# Editing a nanobody against a Leuconostoc DUF3892 protein

The starting design is a 126-residue nanobody (VHH) with no reliably predicted position on its target, a DUF3892 domain-containing protein from Leuconostoc. All structures and binding outcomes here are computed, and none has been measured.

Target sequence: MTKYYIYKVHYTDNHDQFDEVEVFRTIDGQKFSIKTTTKIKRDAMIEKMMAGVIFETIHQKFGSTKWYRGKEIIIDDDSYIKTESSVKKSDNLGRLPEY

Starting nanobody: QVQLVESGGGLVQPGGSLRLSCAASGSISSDYAMGWYRQAPGKQRELVAHITSGGRTYYADSVKGRFTISRDNAKNTVYLQMNSLKPEDTAVYYCNEQRILRLGGGLRRYLGYGSWGQGTQVTVSS

Here is the predicted structure of the unmutated complex.
Amino acid sequence: MTKYYIYKVHYTDNHDQFDEVEVFRTIDGQKFSIKTTTKIKRDAMIEKMMAGVIFETIHQKFGSTKWYRGKEIIIDDDSYIKTESSVKKSDNLGRLPEY
Amino acid sequence: QVQLVESGGGLVQPGGSLRLSCAASGSISSDYAMGWYRQAPGKQRELVAHITSGGRTYYADSVKGRFTISRDNAKNTVYLQMNSLKPEDTAVYYCNEQRILRLGGGLRRYLGYGSWGQGTQVTVSS
């Protein structure tokens, strides 16, 4: 199963949807390299999720060089992209650096 | 296993309309999504629209306001009404069926692409 780790996000100007994420790709299904990054647009990410690809947030605490796993990305009933259940009609990938 | 047959493609002038059909037969899951994808020559296949068994819809930004996906549950058939067609809509249109997993709290996960149809050609040209 292919997995991506999202470490940065770009939201649209009104902050109701993201339009792009920056990710690390897994090397052998579980490990990843911070040297192999790519950007994925929202529509492409949704298509990959529909294909069974798993996206999960990943975080680097302030002052640390270590990465900590966050939460899996899920689609809600209105097709918004979220890390947790919410009645808000917007994307929300949790607390990630924005670019 | 589900078998899918697309129909309704053809040649149409810019600004015209077409209605695509995707008839499903065989063993259909109670929790599923069916969708339309398209592939133009030299490009990757891209999602156009999909609809879940619960009636939730999704549209790619490039087709919002012009295309409408709908479902006839009695016929196990999904339709794509395409209006205001543009030359960039020219592609082979594929139907796909896939199972979904309901996670509660209004969340769902897709279990990967399942069956694909053979495709139907849509050409928008003057």

Residues are numbered sequentially along each chain, not by an antibody scheme. Every edit is in the binder, and each design is made from, and compared with, the best design so far.

## In and around the CDR3 loop

The first design models G106R, in CDR3, and the edit is predicted to impair binding. A flexible glycine becomes a long, positively charged arginine. Neither version has a dependable pose, so contacts cannot explain the result, and the starting design stays.

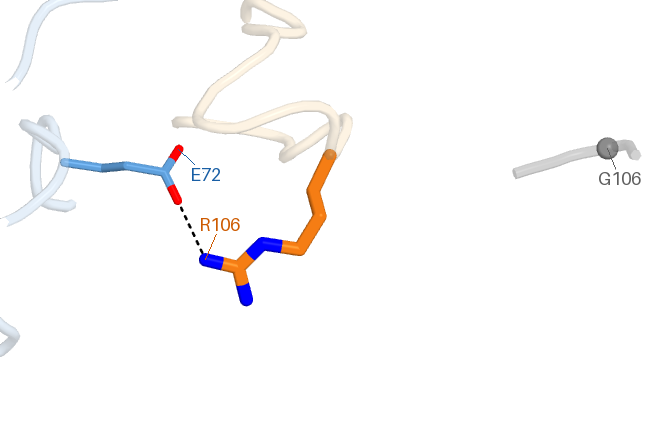
G106R near target Glu72, with the old binder laid onto the new pose, the old residue in gray, the new in orange and the target in blue. In every panel, a dashed line is a polar contact in that particular model; the discussion ignores those that don't recur across predictions.

The binder is next altered by T57S/L107F/Y110D, and its predicted grip loosens. CDR2 loses a methyl group, while CDR3 gains an aromatic ring at 107 and trades one for an acid at 110. The pose remains uncertain, and the edits are dropped.

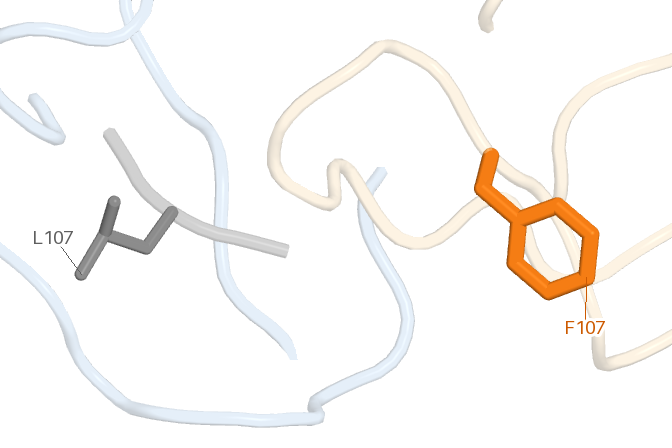
L107F, with the old binder laid onto the new pose and no target residue near enough to draw.

Compared with the best design so far, L107I/Y110W is predicted to bind worse. Both CDR3 edits are conservative, keeping an aliphatic side chain at 107 and an aromatic one at 110, but they change its shape or size. No trustworthy contacts show which matters.

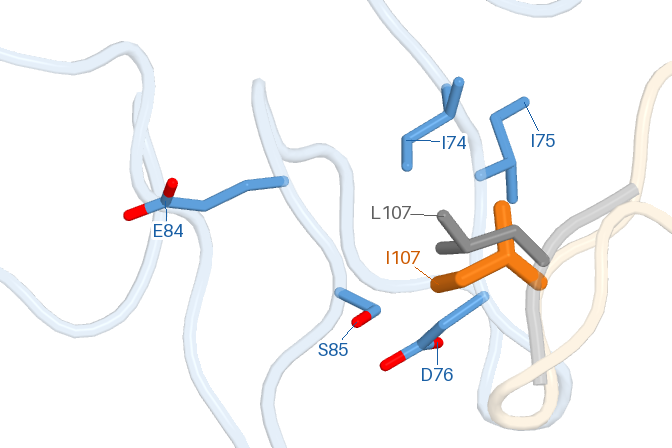
L107I beside target Ile74, Ile75, Asp76, Glu84 and Ser85.

The R108Y/Y110A/G112P variant is also expected to bind less well. It removes a positive charge from CDR3, cuts Tyr110 back to a methyl group and stiffens the backbone with proline. The binder still finds no clear position, so the cause is open.

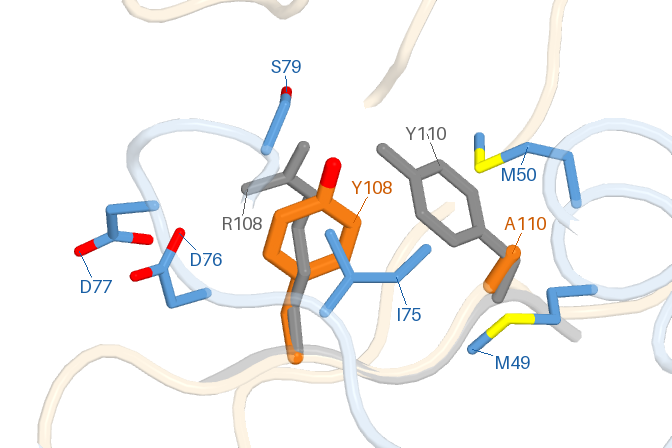
R108Y and Y110A with target Met49, Met50, Ile75 and Asp77.

Modeling L103R/R108H suggests that it, too, impairs binding. In effect, an arginine moves earlier in CDR3, displacing a leucine and leaving a mostly neutral histidine at 108. There is again no settled interface to interpret, and the starting design remains the best so far.

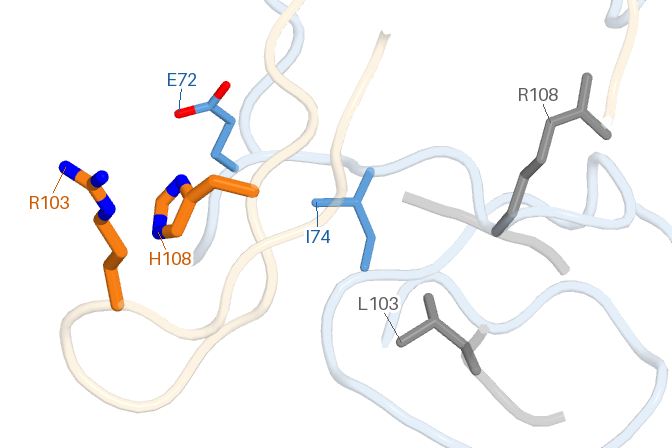
L103R and R108H near target Glu72 and Ile74, with the old binder laid onto the new pose.

With S53V/R108I, the binder's predicted grip tightens, and both edits are carried forward. A credible pose now emerges, in which Ile108 of CDR3 hydrogen-bonds, backbone to backbone, with Ile75 in a target strand. Val53, in CDR2, makes no consistent contact. Isoleucine is β-branched and favors an extended backbone, so it plausibly helps the loop pair with that strand, although an indirect contribution from the valine cannot be excluded.

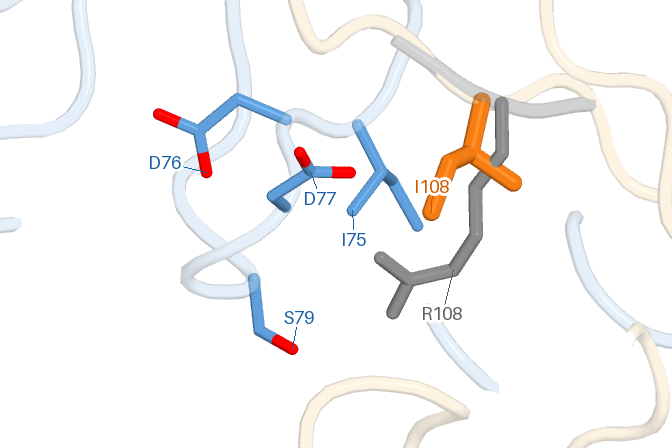
R108I alongside target Ile75, Asp76, Asp77 and Ser79.

Against this new best design so far, L107E/Y110N is predicted to bind far worse. Before the edits, binder Leu107 rests against target Ile74, Asp76, Glu84 and Ser85, and binder Tyr110 covers target Met50 and Ile75. Afterward the pose is no longer reliable. Glutamate would bring a negative charge beside the target's acids, and asparagine would leave nonpolar surface poorly covered. Either could account for the loss.

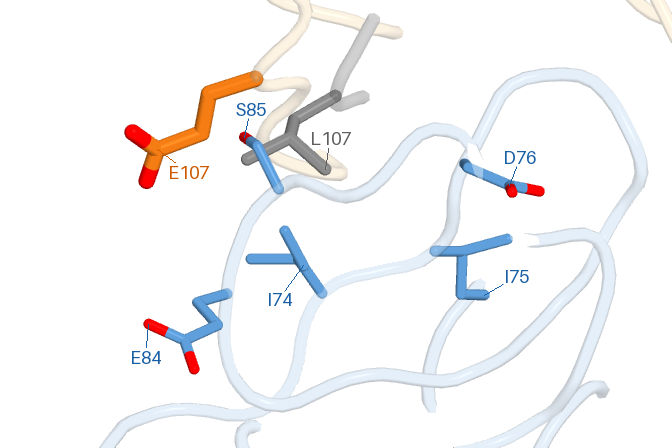
L107E among target Ile74, Asp76, Glu84 and Ser85.

The Q98K/G105E variant is expected to bind about as well, and it is not kept. At the base of CDR3, Lys98 lies against target Met50 as the glutamine does. Binder Glu105 hydrogen-bonds to target Ser85, replacing a bond from the glycine backbone. Elsewhere, binder Gly54 gains a backbone hydrogen bond with target Asp77, and binder Ile108 settles against target Ile75. Added contacts evidently need not improve the prediction.

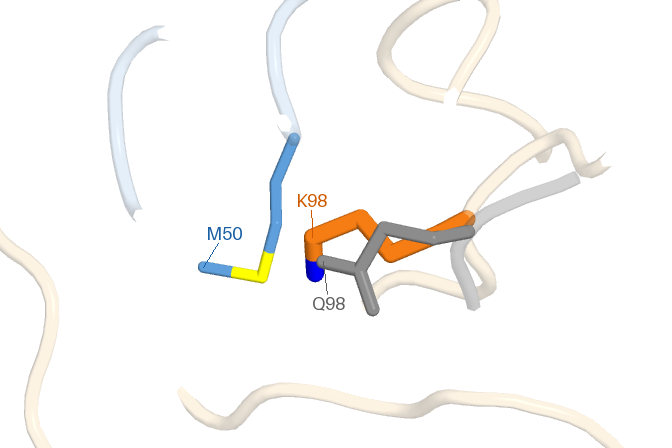
Q98K next to target Met50.

## CDR2 and the flanks of CDR3

The next design models R56S/Y113D, which appears to leave predicted binding unaffected and is set aside. In CDR2, Arg56 touches target Asp78 and hydrogen-bonds to its backbone, and Ser56 makes similar contacts with target Asp77 instead. In CDR3, Tyr113 leans on target Met50 and Ala51, whereas Asp113 has no lasting partner. Binder Ile108 also picks up contact with target Asp77. Neither original side chain seems essential, though gains and losses may cancel.

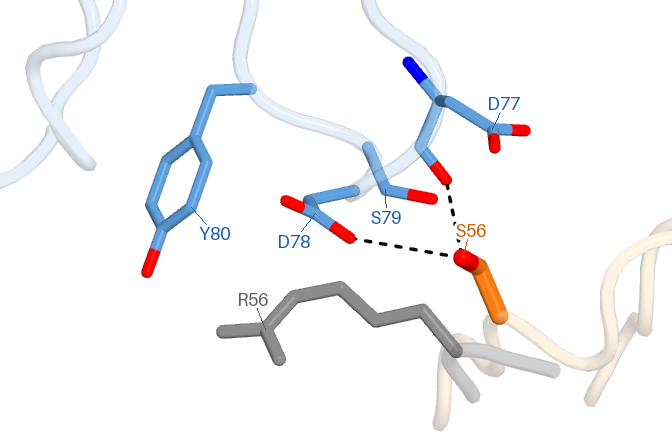
R56S with target Asp77, Asp78, Ser79 and Tyr80.

The binder is altered by Y58E/Y110T/G112L, and its predicted grip loosens sharply. All three positions face a target helix: binder Tyr58 meets target Ile46, binder Tyr110 spans target Met50 and the strand residue Ile75, and binder Gly112 grazes target Met50, Ala51 and Gly52. The variant cannot be placed with confidence. A charge against isoleucine, the loss of a broad ring and crowding at the helix end are all possible causes.

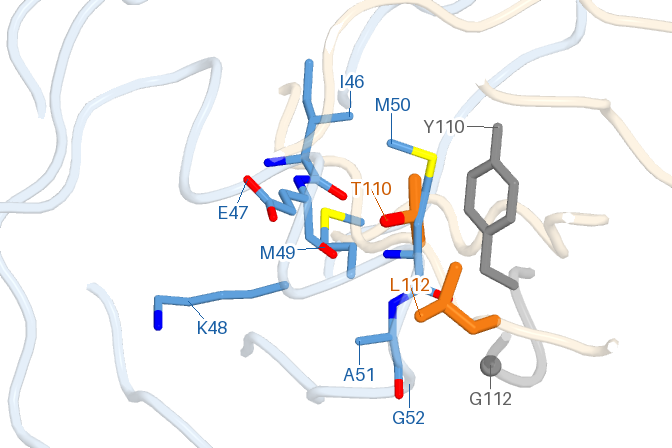
Y110T and G112L by target residues Ile46 through Gly52, with the variant laid onto the earlier pose.

Relative to the best design so far, H50D/Y58R is predicted to bind far worse. These CDR2 positions also meet the helix, binder His50 at target Met50 and binder Tyr58 at target Ile46, and the edited binder loses its defined pose. Both charges have now appeared at 58 in poor designs. This suggests that the nonpolar patch resists charge, although neither edit is tested alone.

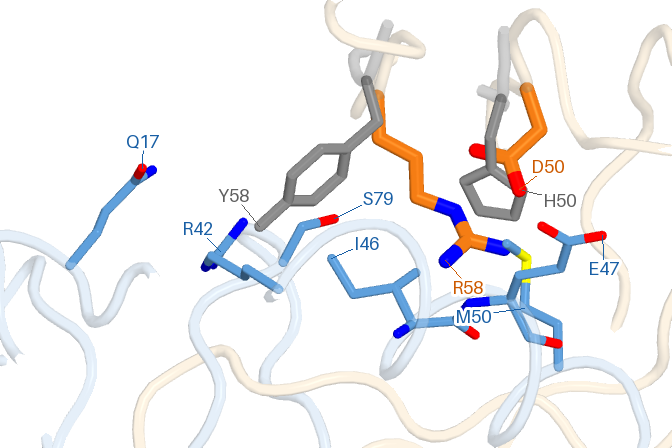
H50D and Y58R near target Arg42, Ile46, Glu47 and Met50, with the variant laid onto the earlier pose.

The T52S/Y58L/Q98K variant is expected to bind better, and all three edits are carried forward. Binder Leu58 keeps the contact with target Ile46 and also reaches target Asp43. Where binder Thr52 only brushes target Asp77 and Ser79, Ser52 hydrogen-bonds to the Asp77 backbone. Binder Lys98 stays on target Met50.

Other contacts adjust as well. Binder Val53 and Gly54 engage target Asp77, binder Ile108 packs against target Ile75, and binder Asp61 no longer sits close to the like charge of target Asp43. Since Q98K has already appeared in a neutral design, a closer fit of CDR2 is the likelier explanation, but no edit is isolated.

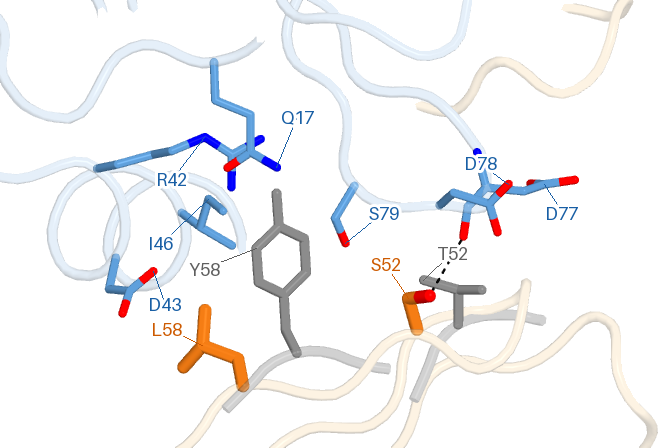
T52S and Y58L with target Asp43, Ile46, Asp77 and Ser79.

## The loops across the target's helix and strand

Modeling Y110R/Y113K predicts severely impaired binding. In the best design so far, binder Tyr110 lies on target Met49, Met50 and Ile75, and binder Tyr113 on target Ala51. With both rings replaced, no dependable pose remains. Charged groups are costly to strip of water, and these nonpolar partners offer little in return. The earlier tolerance of aspartate at 113 points to position 110 as the probable source.

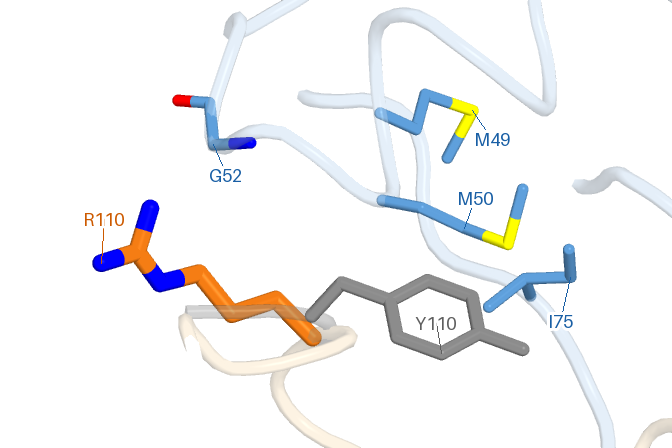
Y110R by target Met49, Met50, Gly52 and Ile75, with the variant laid onto the earlier pose.

Altered by S52Y/Y110I, the binder has a much looser predicted grip. Binder Ile110 still touches target Met50 and Ile75 but misses Met49. Binder Tyr52 gives up the hydrogen bond to target Asp77 and lies against target Ile46, Met50 and Ser79. Binder Arg56 gains contact with that serine, while binder Val53 leaves target Asp77 and binder Leu58 leaves target Ile46. The bulky ring may displace CDR2, and hydrophobicity alone may not suffice at 110.

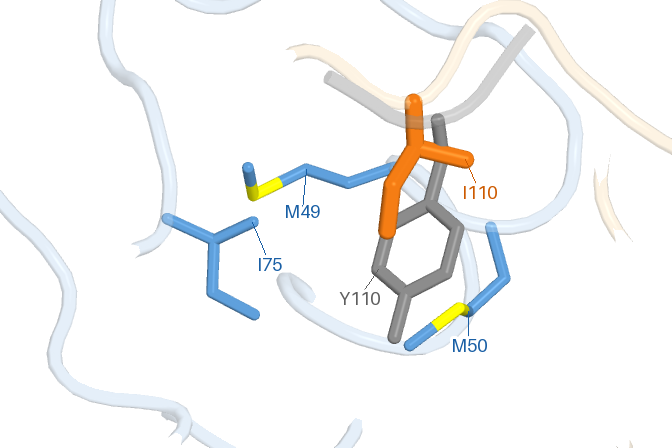
Y110I against target Met49, Met50 and Ile75.

Compared with the best design so far, S52T/R56S/I108P is predicted to bind worse. Binder Thr52 and Ser56 preserve the hydrogen bonds to the backbones of target Asp77 and Asp78, and the serine even removes a like-charge approach to target Arg42. Binder Pro108, however, touches target Asp76 and loses both the backbone bond and the packing with target Ile75. Its CDR3 neighbors Leu103, Gly106 and Leu107 lose contacts with target Ile74, Asp77 and Asp76, respectively. Proline has no backbone NH to donate, so disrupted strand pairing is the likeliest cause.

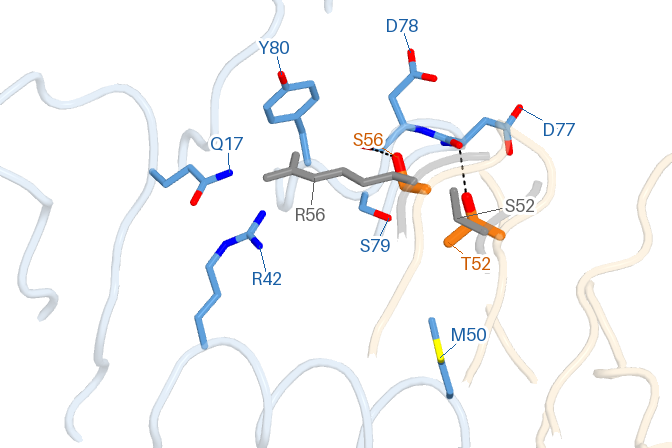
S52T and R56S near target Arg42, Asp77, Asp78 and Tyr80.

The K98R/G112D/Y113M variant is expected to bind far worse. Beforehand, binder Lys98 touches target Met50, binder Tyr113 touches target Ala51, and binder Gly112 skims the end of that helix. Afterward the binder's placement is uncertain. Every design replacing Gly112 has fared poorly, perhaps because the site needs glycine's small size or flexibility, but other edits always accompany the replacement.

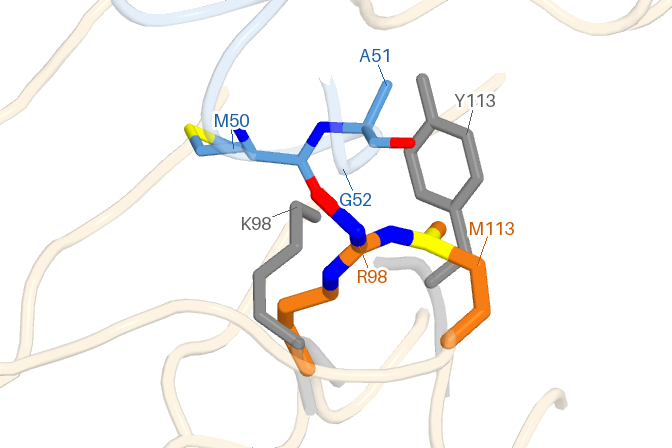
K98R and Y113M with target Met50, Ala51 and Gly52.

The next design models G106R, which is predicted to enhance binding and is kept. Binder Arg106 retains glycine's backbone hydrogen bond with target Asp77, lays its side chain against that residue and forms a salt bridge with target Asp78. This lone edit earns the credit, probably because its charge complements the acidic loop. The same edit is unfavorable in the starting design, which suggests that it helps only once CDR3 is positioned.

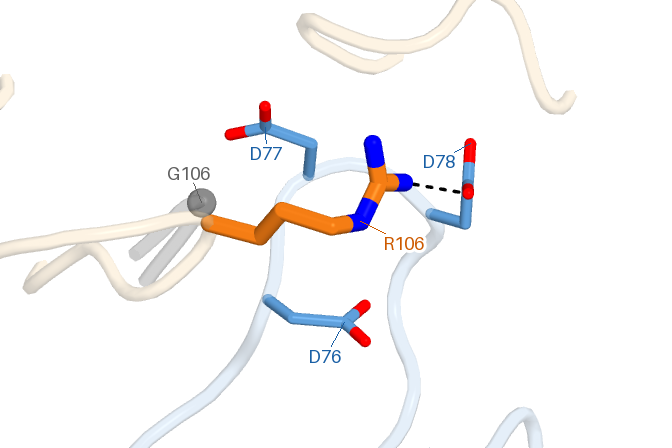
G106R beside target Asp76, Asp77 and Asp78.

## The whole interface

The best design overall carries T52S/S53V/Y58L/Q98K/G106R/R108I. It is predicted to bind far better than the starting design, and its interface is modeled with moderate confidence.

Final nanobody: QVQLVESGGGLVQPGGSLRLSCAASGSISSDYAMGWYRQAPGKQRELVAHISVGGRTLYADSVKGRFTISRDNAKNTVYLQMNSLKPEDTAVYYCNEKRILRLGGRLIRYLGYGSWGQGTQVTVSS

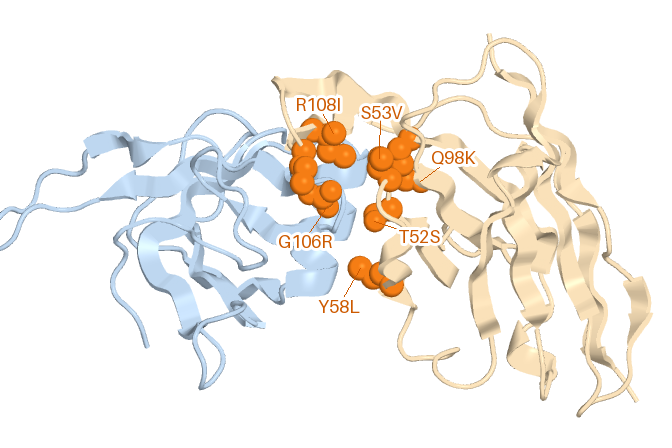
The final complex, with the target in pale blue, the binder in pale orange and side chains that differ from the start as orange spheres.

The predictions favor a binder that serves three parts of this target. Along the target's Ile74–Asp76 strand, they favor an extended CDR3, with nonpolar Leu103 and Leu107 and a backbone-pairing Ile108.

On the target's helix, around Ile46, Met49 and Met50, they favor largely uncharged cover from the binder: tyrosine at 110, leucine at 58 and histidine at 50, with glycine at 112. Position 98 accepts glutamine or lysine, and position 113 seems less demanding.

At the target's acidic Asp77–Asp78 loop, they favor a small hydrogen-bonding residue at binder position 52, close approach by Val53 and Gly54, and arginine at 106. Binder Arg102 and Arg109 add salt bridges to target Asp77 and Glu72, though neither arginine is varied.

The predictions disfavor replacing binder Tyr110 or Gly112, placing proline at 108 or a bulky ring at 52, and putting an acid at 50 or 107 or either charge at 58. These warnings come from combined edits, so each remains an inference about the individual position.